# Antibody Fv variants against a bacterial HTH-like domain-containing protein

The binder covers a largely helical surface of its target, a bacterial HTH-like domain-containing protein. Isoleucine, methionine and phenylalanine side chains form a hydrophobic patch among charged and amide groups, and both ends of the target chain contribute loop residues. All structures and binding effects described here are predicted by computation; none is measured.

Target sequence: MTEKDLGKILKEMHDKAEEGFESTNILLFGIEFAQIILKQNYKSTNIVRASGLHPSYSIELRKGVKLSKFVRPI

Starting Fv: VH: QVQLVQSGAEVKKPGSSVKVSCKASGGTFRDYAIHWVRQAPGQGLEWMGIIMLRIGTTYYNQRFKGRVTITADESTSTAYMELSSLRSEDTAVYYCARTDRDDYDSQYMDVWGQGTLVTVSS VL: DIVMTQTPLSLSVTPGQPASISCRSSQSLLTSAGTNVLHWYLQKPGQSPQLLIYEASNRASGVPDRFSGSGSGTDFTLKISRVEAEDVGVYYCMQGFDLPPTFGQGTKLEIK

Here is the predicted structure of the unmutated complex.
């Protein structure tokens, strides 16, 4: 799974979010895919760029990756 | 000892839809990715799509996008694949297969269902 | 999509002789972590595919050691050191590097 693939999945997860939960879904994505992102040394900025989402979402994605050390989706 | 058991064979008319089930036993269903792969008679394997169950994300092969929907029911540990607007060339054996969450970066399918024959004929 | 090309498409082997199947990808399958994301499956007659080799060279559980995988980047090989009657079927390589995963065309192994 490449940064380009992760970008496509991120876009879909953002777009399926209920109104007001777009950032929450970015965090959930970061938590779920953190193992791949960290193992491959992927950059949140590259993933967000590949998604076509606003670049500022890289901040939320990075927070989700950091949260993965403490939490996982139920 | 994860096992995947699929629903039985189906005969369908062109233009209809089919929904194939894939029931998992063993392991932790939420930690699976479930792939769907089809094989037309005498042909090779064709990947259709995936659902990653913990967060419910799907990805479809563009060849099938718009006709295929992959869903799951955690309470029954069952994944589903629905193919709409059936054509005769959709006659195939449809397989479900799993990748464990720890192997998502690799996508190898270590457990396969027995397959479901779908025949589309008038 | 990554194109996977297998050669040969058909192979007829005398029992006890070796067999070799080639798989070539249109782009490198080597990750930055050093993993070659290339897998081999065997589909025996009338059965579902079964995982044989994962990540180029690792045998799946229960797979005999006469099966081995090798290669890196774009060129991969499956070898059977001594073909047995139970090895008949169609062998598929698959890349899991990119979505969508893609299969080679398959190689039919028959006993001569």
């Amino acid at each position: 799974m490449t940064e380009k693939d992760l970008g496509k999945i991120l876009k879909e997860m953002h777009d399926k979010a209920e109104e007001g939960f777009e950032s929450t879904n970015i965090l959930l994505f970061g938590i779920e895919f953190a193992q791949i992102i960290l193992k491959q040394n992927y950059k949140s900025t590259n993933i967000v760029r590949a998604s076509g989402l606003h670049p500022s979402y890289s901040i939320e994605l990075r927070k989700g990756v950091k949260l993965s050390k403490f939490v996982r989706p139920i | 000892q994860v096992q995947l058991v699929q629903s039985g064979a189906e005969v369908k008319k062109p233009g209809s839809s089919v929904k194939v089930s894939c029931k998992a036993s063993g392991g932790t269903f939420r930690d699976y990715a479930i792939h769907w792969v089809r094989q037309a008679p005498g042909q090779g394997l064709e990947w259709m799509g995936i659902i990653m169950l913990r967060i419910g994300t799907t990805y479809y092969n563009q060849r099938f996008k718009g006709r295929v929907t992959i869903t799951a029911d955690e309470s029954t540990s069952t994944a589903y694949m629905e193919l709409s607007s059936l054509r005769s060339e959709d006659t195939a054996v449809y397989y479900c297969a799993r990748t464990d969450r720890d192997d998502y970066d690799s996508q190898y399918m270590d457990v396969w269902g027995q397959g479901t024959l779908v025949t589309v004929s008038s | 999509d990554i194109v996977m090309t297998q050669t040969p498409l058909s192979l007829s082997v005398t029992p006890g002789q070796p067999a070799s199947i080639s798989c070539r990808s249109s782009q490198s399958l080597l990750t930055s972590a050093g993993t070659n994301v290339l897998h081999w499956y065997l589909q025996k007659p009338g059965q579902s595919p079964q995982l044989l080799i994962y990540e180029a060279s690792n045998r799946a559980s229960g797979v005999p050691d006469r099966f081995s995988g090798s290669g890196s980047g774009t060129d991969f090989t499956l070898k059977i050191s001594r073909v047995e009657a139970e090895d008949v079927g169609v062998y598929y390589c698959m890349q899991g590097f990119d979505l969508p995963p893609t299969f080679g065309q398959g190689t039919k192994l028959e006993i001569k």

Binder residues carry the prefix H: (heavy chain) or L: (light chain), and unprefixed residues belong to the target. Numbering is sequential along each chain and follows no antibody scheme. Each step modifies the current lead, the best design up to that point, and is compared with it.

## Step 1. H:Y104M

Relative to the starting design, H:Y104M leaves the predicted association essentially unaltered and is not kept. In CDR-H3, H:Tyr104 only grazes Met1, Glu32, Phe33 and Ile36, and methionine retains marginal contact with Met1 and Ile36. Hydrogen bonds to Glu12 and Gln35 appear elsewhere without evident benefit.

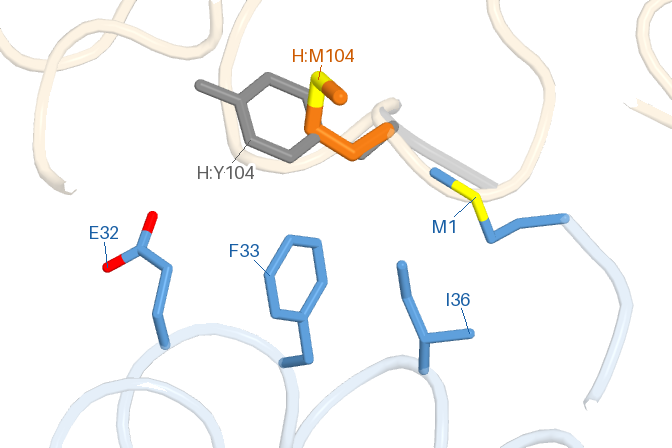
H:Y104M with Met1, Glu32, Phe33 and Ile36; close-ups show the old side chain in gray, the new one in orange and target residues in blue. Here and below, any dashes link polar atoms that lie close in one sampled model; the text goes by what most predictions agree on, which may be fewer bonds.

## Step 2. H:R54Y and L:T31R

The model reports impaired binding for H:R54Y with L:T31R, and the pair is dropped. H:Arg54 in CDR-H2 lies against Glu32 and Pro73 and hydrogen-bonds to the Pro73 backbone, while L:Thr31 in CDR-L1 contacts Gln40. The variant cannot be placed reliably, so its contacts are unknown, and either change could be responsible.

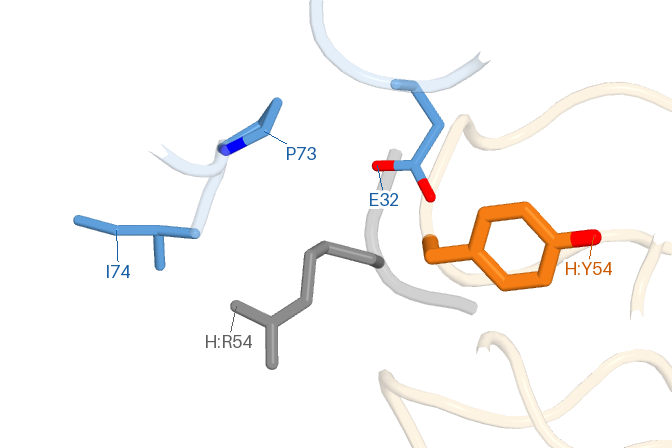
H:R54Y with Glu32, Pro73 and Ile74.

## Step 3. H:R30I

If H:R30I is introduced, binding is expected to stay about the same, and the current lead stands. H:Arg30 in CDR-H1 rests on Ile74 and hydrogen-bonds to its backbone, whereas isoleucine makes no persistent contact. This terminal interaction may be dispensable, or offset by new hydrogen bonds from H:Thr58 to Glu12.

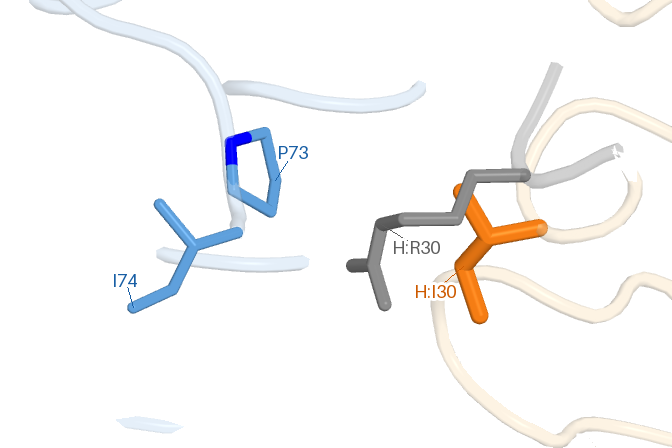
H:R30I with Pro73 and Ile74.

## Step 4. L:A33W

L:A33W is computed to be strongly unfavorable and is discarded. L:Ala33 in CDR-L1 sits against Lys39, with its backbone hydrogen-bonded to Gln40. No dependable binding geometry emerges for the variant, plausibly because an indole cannot fit where a methyl group approaches the helix.

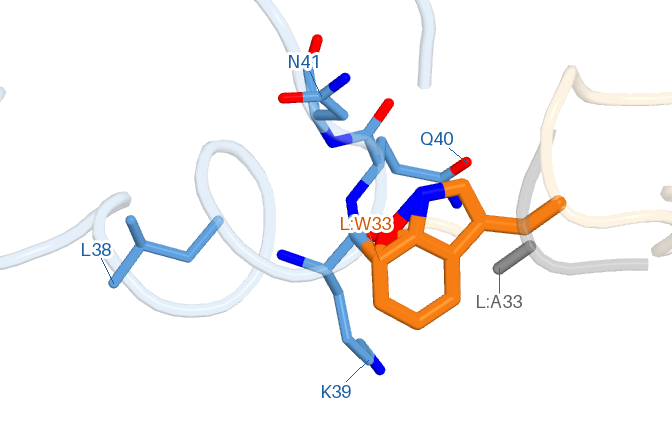
L:A33W with Leu38, Lys39, Gln40 and Asn41.

## Step 5. H:T58N and H:D102S

H:T58N with H:D102S appears to have little effect on predicted binding, and neither is retained. At H:58 in CDR-H2, threonine and asparagine both just brush Glu12. In CDR-H3, H:Ser102 loses the faint contact of H:Asp102 with Gln35. The original side chains probably contribute little.

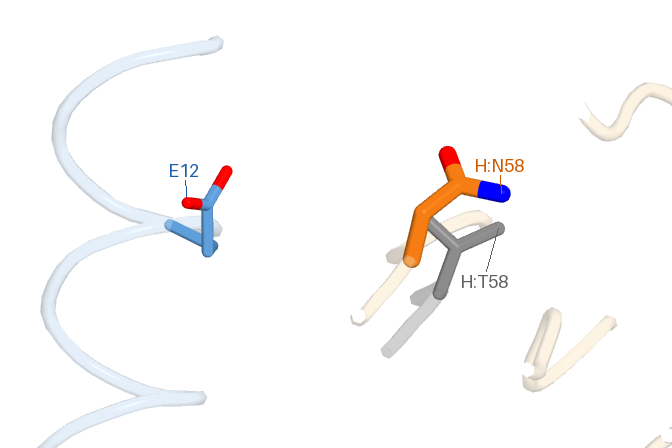
H:T58N with Glu12.

## Step 6. H:R101F and L:L99M

With H:R101F and L:L99M, the modelled interaction suffers severely, so the current lead is unchanged. H:Arg101 in CDR-H3 forms a salt bridge with Glu32, and L:Leu99 in CDR-L3 meets Asp5 through packing and a backbone hydrogen bond. The variant's placement is uncertain. Phenylalanine cannot pair with a carboxylate, a likely cost, but the two changes are not separated.

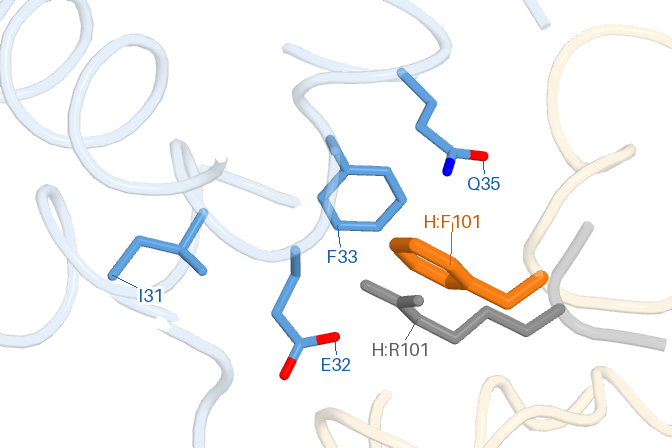
H:R101F with Ile31, Glu32, Phe33 and Gln35.

## Step 7. H:R54H and H:I55R

Relative to the current lead, H:R54H with H:I55R greatly weakens the predicted association and is rejected. H:Ile55 in CDR-H2 nestles among Met13, Glu32, Phe33 and Pro73, and its backbone hydrogen-bonds to Lys16. The new contacts cannot be assigned with confidence. Arginine may bury a charge in this mostly nonpolar site, and histidine may be too short to replace the bond from H:Arg54 to Pro73.

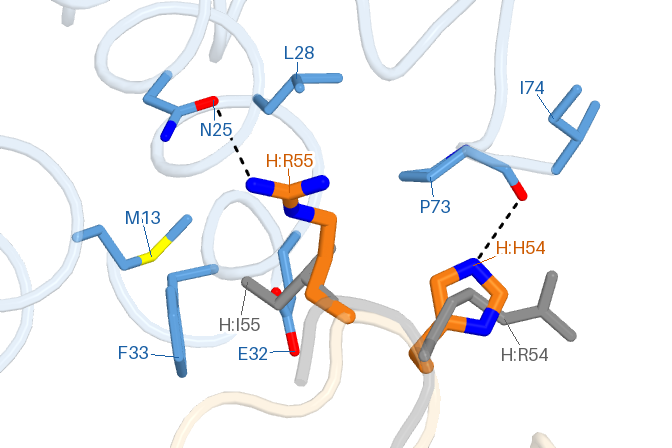
H:R54H and H:I55R with Met13, Leu28, Glu32, Phe33 and Pro73.

## Step 8. H:R30V and L:L99N

For H:R30V with L:L99N, the model reports greatly impaired binding, and both are set aside. No reliable structure shows what becomes of the contacts with Ile74 and Asp5. Because H:30 tolerates the similar isoleucine in step 3, the loss of nonpolar packing at L:99 is the likelier cause, although it is not isolated.

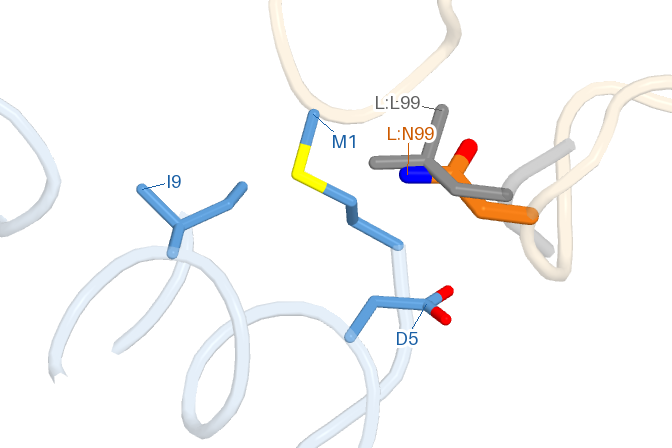
L:L99N with Met1, Asp5 and Ile9.

## Step 9. L:D98E

If L:D98E is introduced, binding is predicted to improve, and this variant becomes the current lead. L:Asp98 in CDR-L3 hydrogen-bonds to Thr2 but holds its negative charge close to Asp5. Glutamate only skims both residues. Its longer side chain presumably lets the carboxylate move away, relieving a repulsion that outweighs the lost bond.

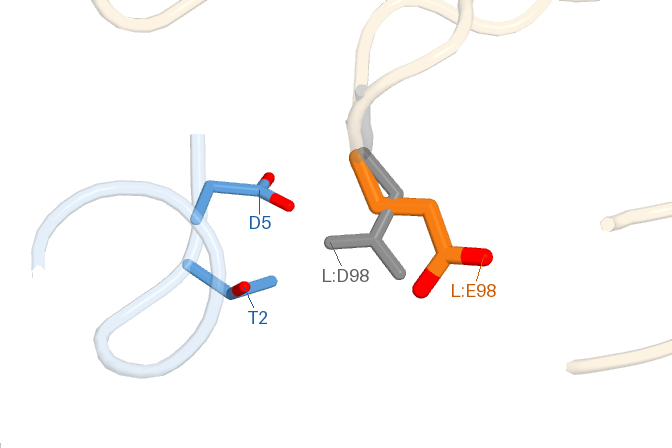
L:D98E with Thr2 and Asp5.

## Step 10. H:D105F and L:S32N

The combination of H:D105F and L:S32N is computed to be favorable, and both are carried forward. In CDR-H3, H:Phe105 gives up the aspartate's salt bridge with Lys39 and adds packing against Met1 and Gln40, keeping the Ile36 contact and the backbone hydrogen bond to Met1. In CDR-L1, L:Asn32 hydrogen-bonds to Gln40, as serine does, and also packs against it.

Closer surface contact at either position may explain the gain, despite lost packing of H:Ile55 with Pro73 and L:Thr31 with Gln40.

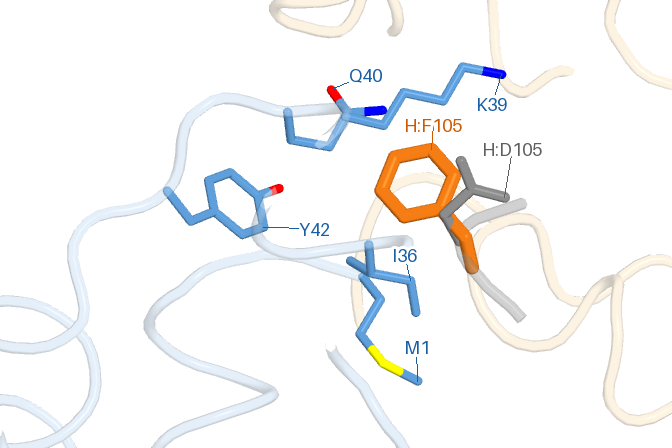
H:D105F with Met1, Ile36, Lys39, Gln40 and Tyr42.

## Step 11. L:N32V and L:F97Y

L:N32V with L:F97Y appears to impair modelled binding, and the pair is not adopted. L:Val32 loses the asparagine's hydrogen bonds and scarcely reaches Gln40. In CDR-L3, L:Tyr97 preserves the phenylalanine's backbone bond to Met1 and its packing with Thr2. The contacts therefore point to L:32, though neither change is tested alone.

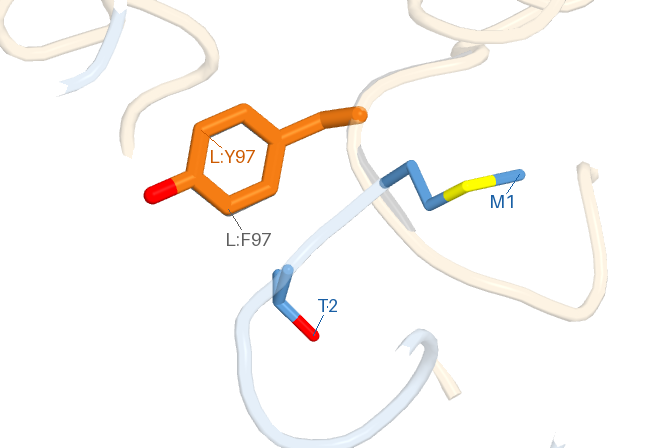
L:F97Y with Met1 and Thr2.

## Step 12. H:F105L and L:L99D

With H:F105L and L:L99D, the predicted interaction suffers, and the current lead stays. H:Leu105 keeps the backbone bond to Met1 and still meets Ile36 and Gln40, but no longer packs against Met1. L:Asp99 gains a salt bridge with Lys8 while placing a like charge beside Asp5. Elsewhere, H:Tyr59 loses its hydrogen bond to Lys8 and H:Tyr104 gains contact with Phe33. Repulsion from Asp5 would agree with step 9, but both changes may contribute.

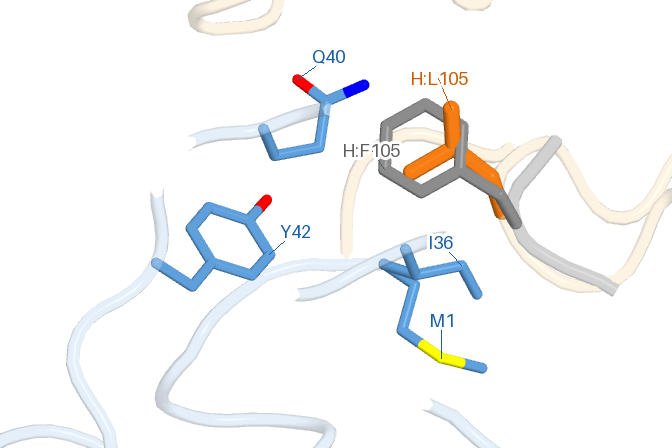
H:F105L with Met1, Ile36, Gln40 and Tyr42.

## Step 13. H:M52F and L:T31N

Relative to the current lead, H:M52F with L:T31N strengthens the predicted association, and both are kept. In CDR-H2, H:Met52 contacts only Ile9 in that lead, whereas H:Phe52 spans Met1, Ile9 and Phe33. L:Asn31 packs against Gln40, to which the threonine hydrogen-bonds.

Elsewhere, H:Tyr59 reaches Ile9 and CDR-H3 adds hydrogen bonds to Ile31 and Gln35, while H:Thr57 leaves Met13 and L:Ala33 leaves Lys39. Fuller coverage of the hydrophobic patch by the ring is a reasonable explanation, but the credit belongs to the pair.

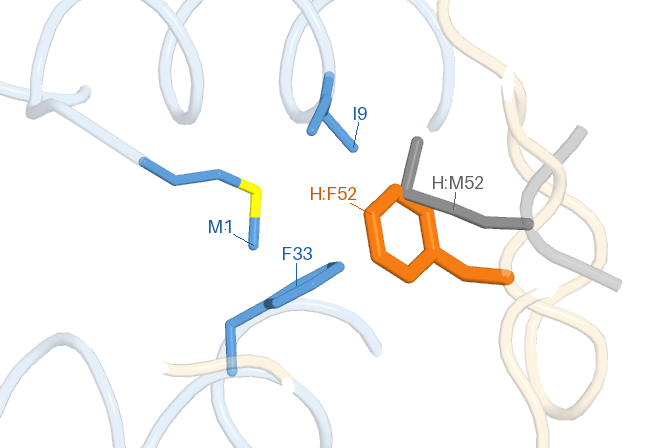
H:M52F with Met1, Ile9 and Phe33.

## Step 14. H:I55L and L:F97R

The model reports essentially unaltered binding for H:I55L with L:F97R, and neither is carried forward. H:Leu55 trades Phe33 for Leu28 while remaining against Met13, Glu32 and Pro73. L:Arg97 loses packing with Thr2 but keeps the backbone bond to Met1, which may explain the tolerance there. H:Thr57 regains Met13, while H:Gly56 and H:Asp102 lose their backbone bonds to Lys16 and Gln35, respectively.

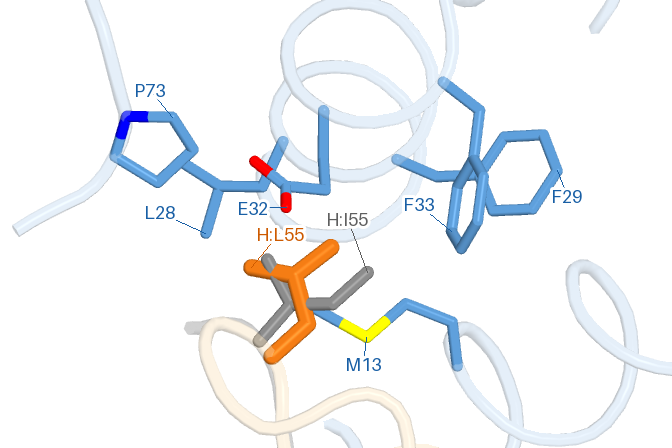
H:I55L with Met13, Leu28, Glu32, Phe33 and Pro73.

## Step 15. H:F105E

If H:F105E is introduced, little difference in binding is expected, and phenylalanine is retained. In the current lead, H:Phe105 lies against Lys39 and Gln40. Glutamate packs with Ile36 and Lys39, forms a salt bridge with Lys39, and hydrogen-bonds to Gln40 and, through its backbone, to Met1. L:Ala33 also regains Lys39. Polar pairing seems able to substitute for aromatic packing here.

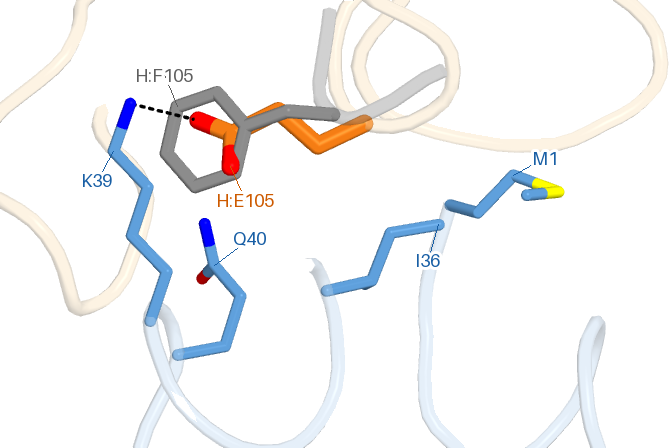
H:F105E with Met1, Ile36, Lys39 and Gln40.

## Final design and target preferences

The best design of the series is that of step 13, which carries H:M52F, H:D105F, L:T31N, L:S32N and L:D98E. It is predicted to bind far better than the starting Fv, and its interface is modelled with confidence.

Final Fv: VH: QVQLVQSGAEVKKPGSSVKVSCKASGGTFRDYAIHWVRQAPGQGLEWMGIIFLRIGTTYYNQRFKGRVTITADESTSTAYMELSSLRSEDTAVYYCARTDRDDYFSQYMDVWGQGTLVTVSS VL: DIVMTQTPLSLSVTPGQPASISCRSSQSLLNNAGTNVLHWYLQKPGQSPQLLIYEASNRASGVPDRFSGSGSGTDFTLKISRVEAEDVGVYYCMQGFELPPTFGQGTKLEIK

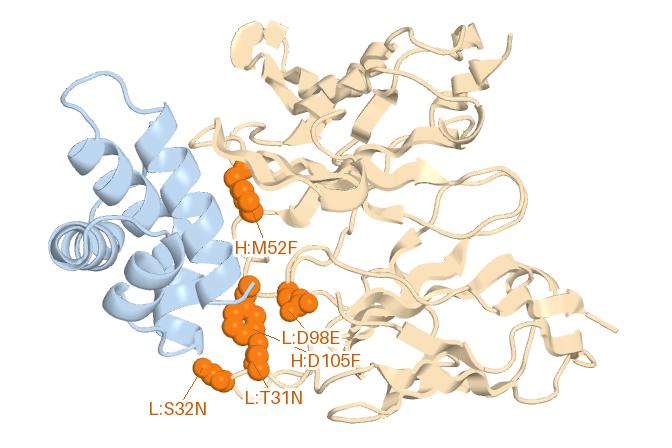
The final complex, with the target in pale blue, the binder in pale orange and the side chains that differ from the start as orange spheres.

The predictions favor nonpolar CDR-H2 side chains over Ile9, Met13 and Phe33, namely phenylalanine at H:52 and isoleucine or leucine at H:55, with arginines at H:54 and H:101 beside Glu32. On the light chain, they favor asparagines at L:31 and L:32 against Gln40, a small residue at L:33, leucine at L:99, and glutamate over aspartate at L:98. H:105 accepts phenylalanine or glutamate, and H:30, H:58, H:102, H:104 and L:97 show some latitude.

Many of these preferences are inferred from paired changes. Within that limit, the predictions disfavor bulk at L:33, charge at H:55, replacement of the arginines near Glu32, loss of hydrogen bonding at L:32, polar residues at L:99, and a carboxylate held close to Asp5.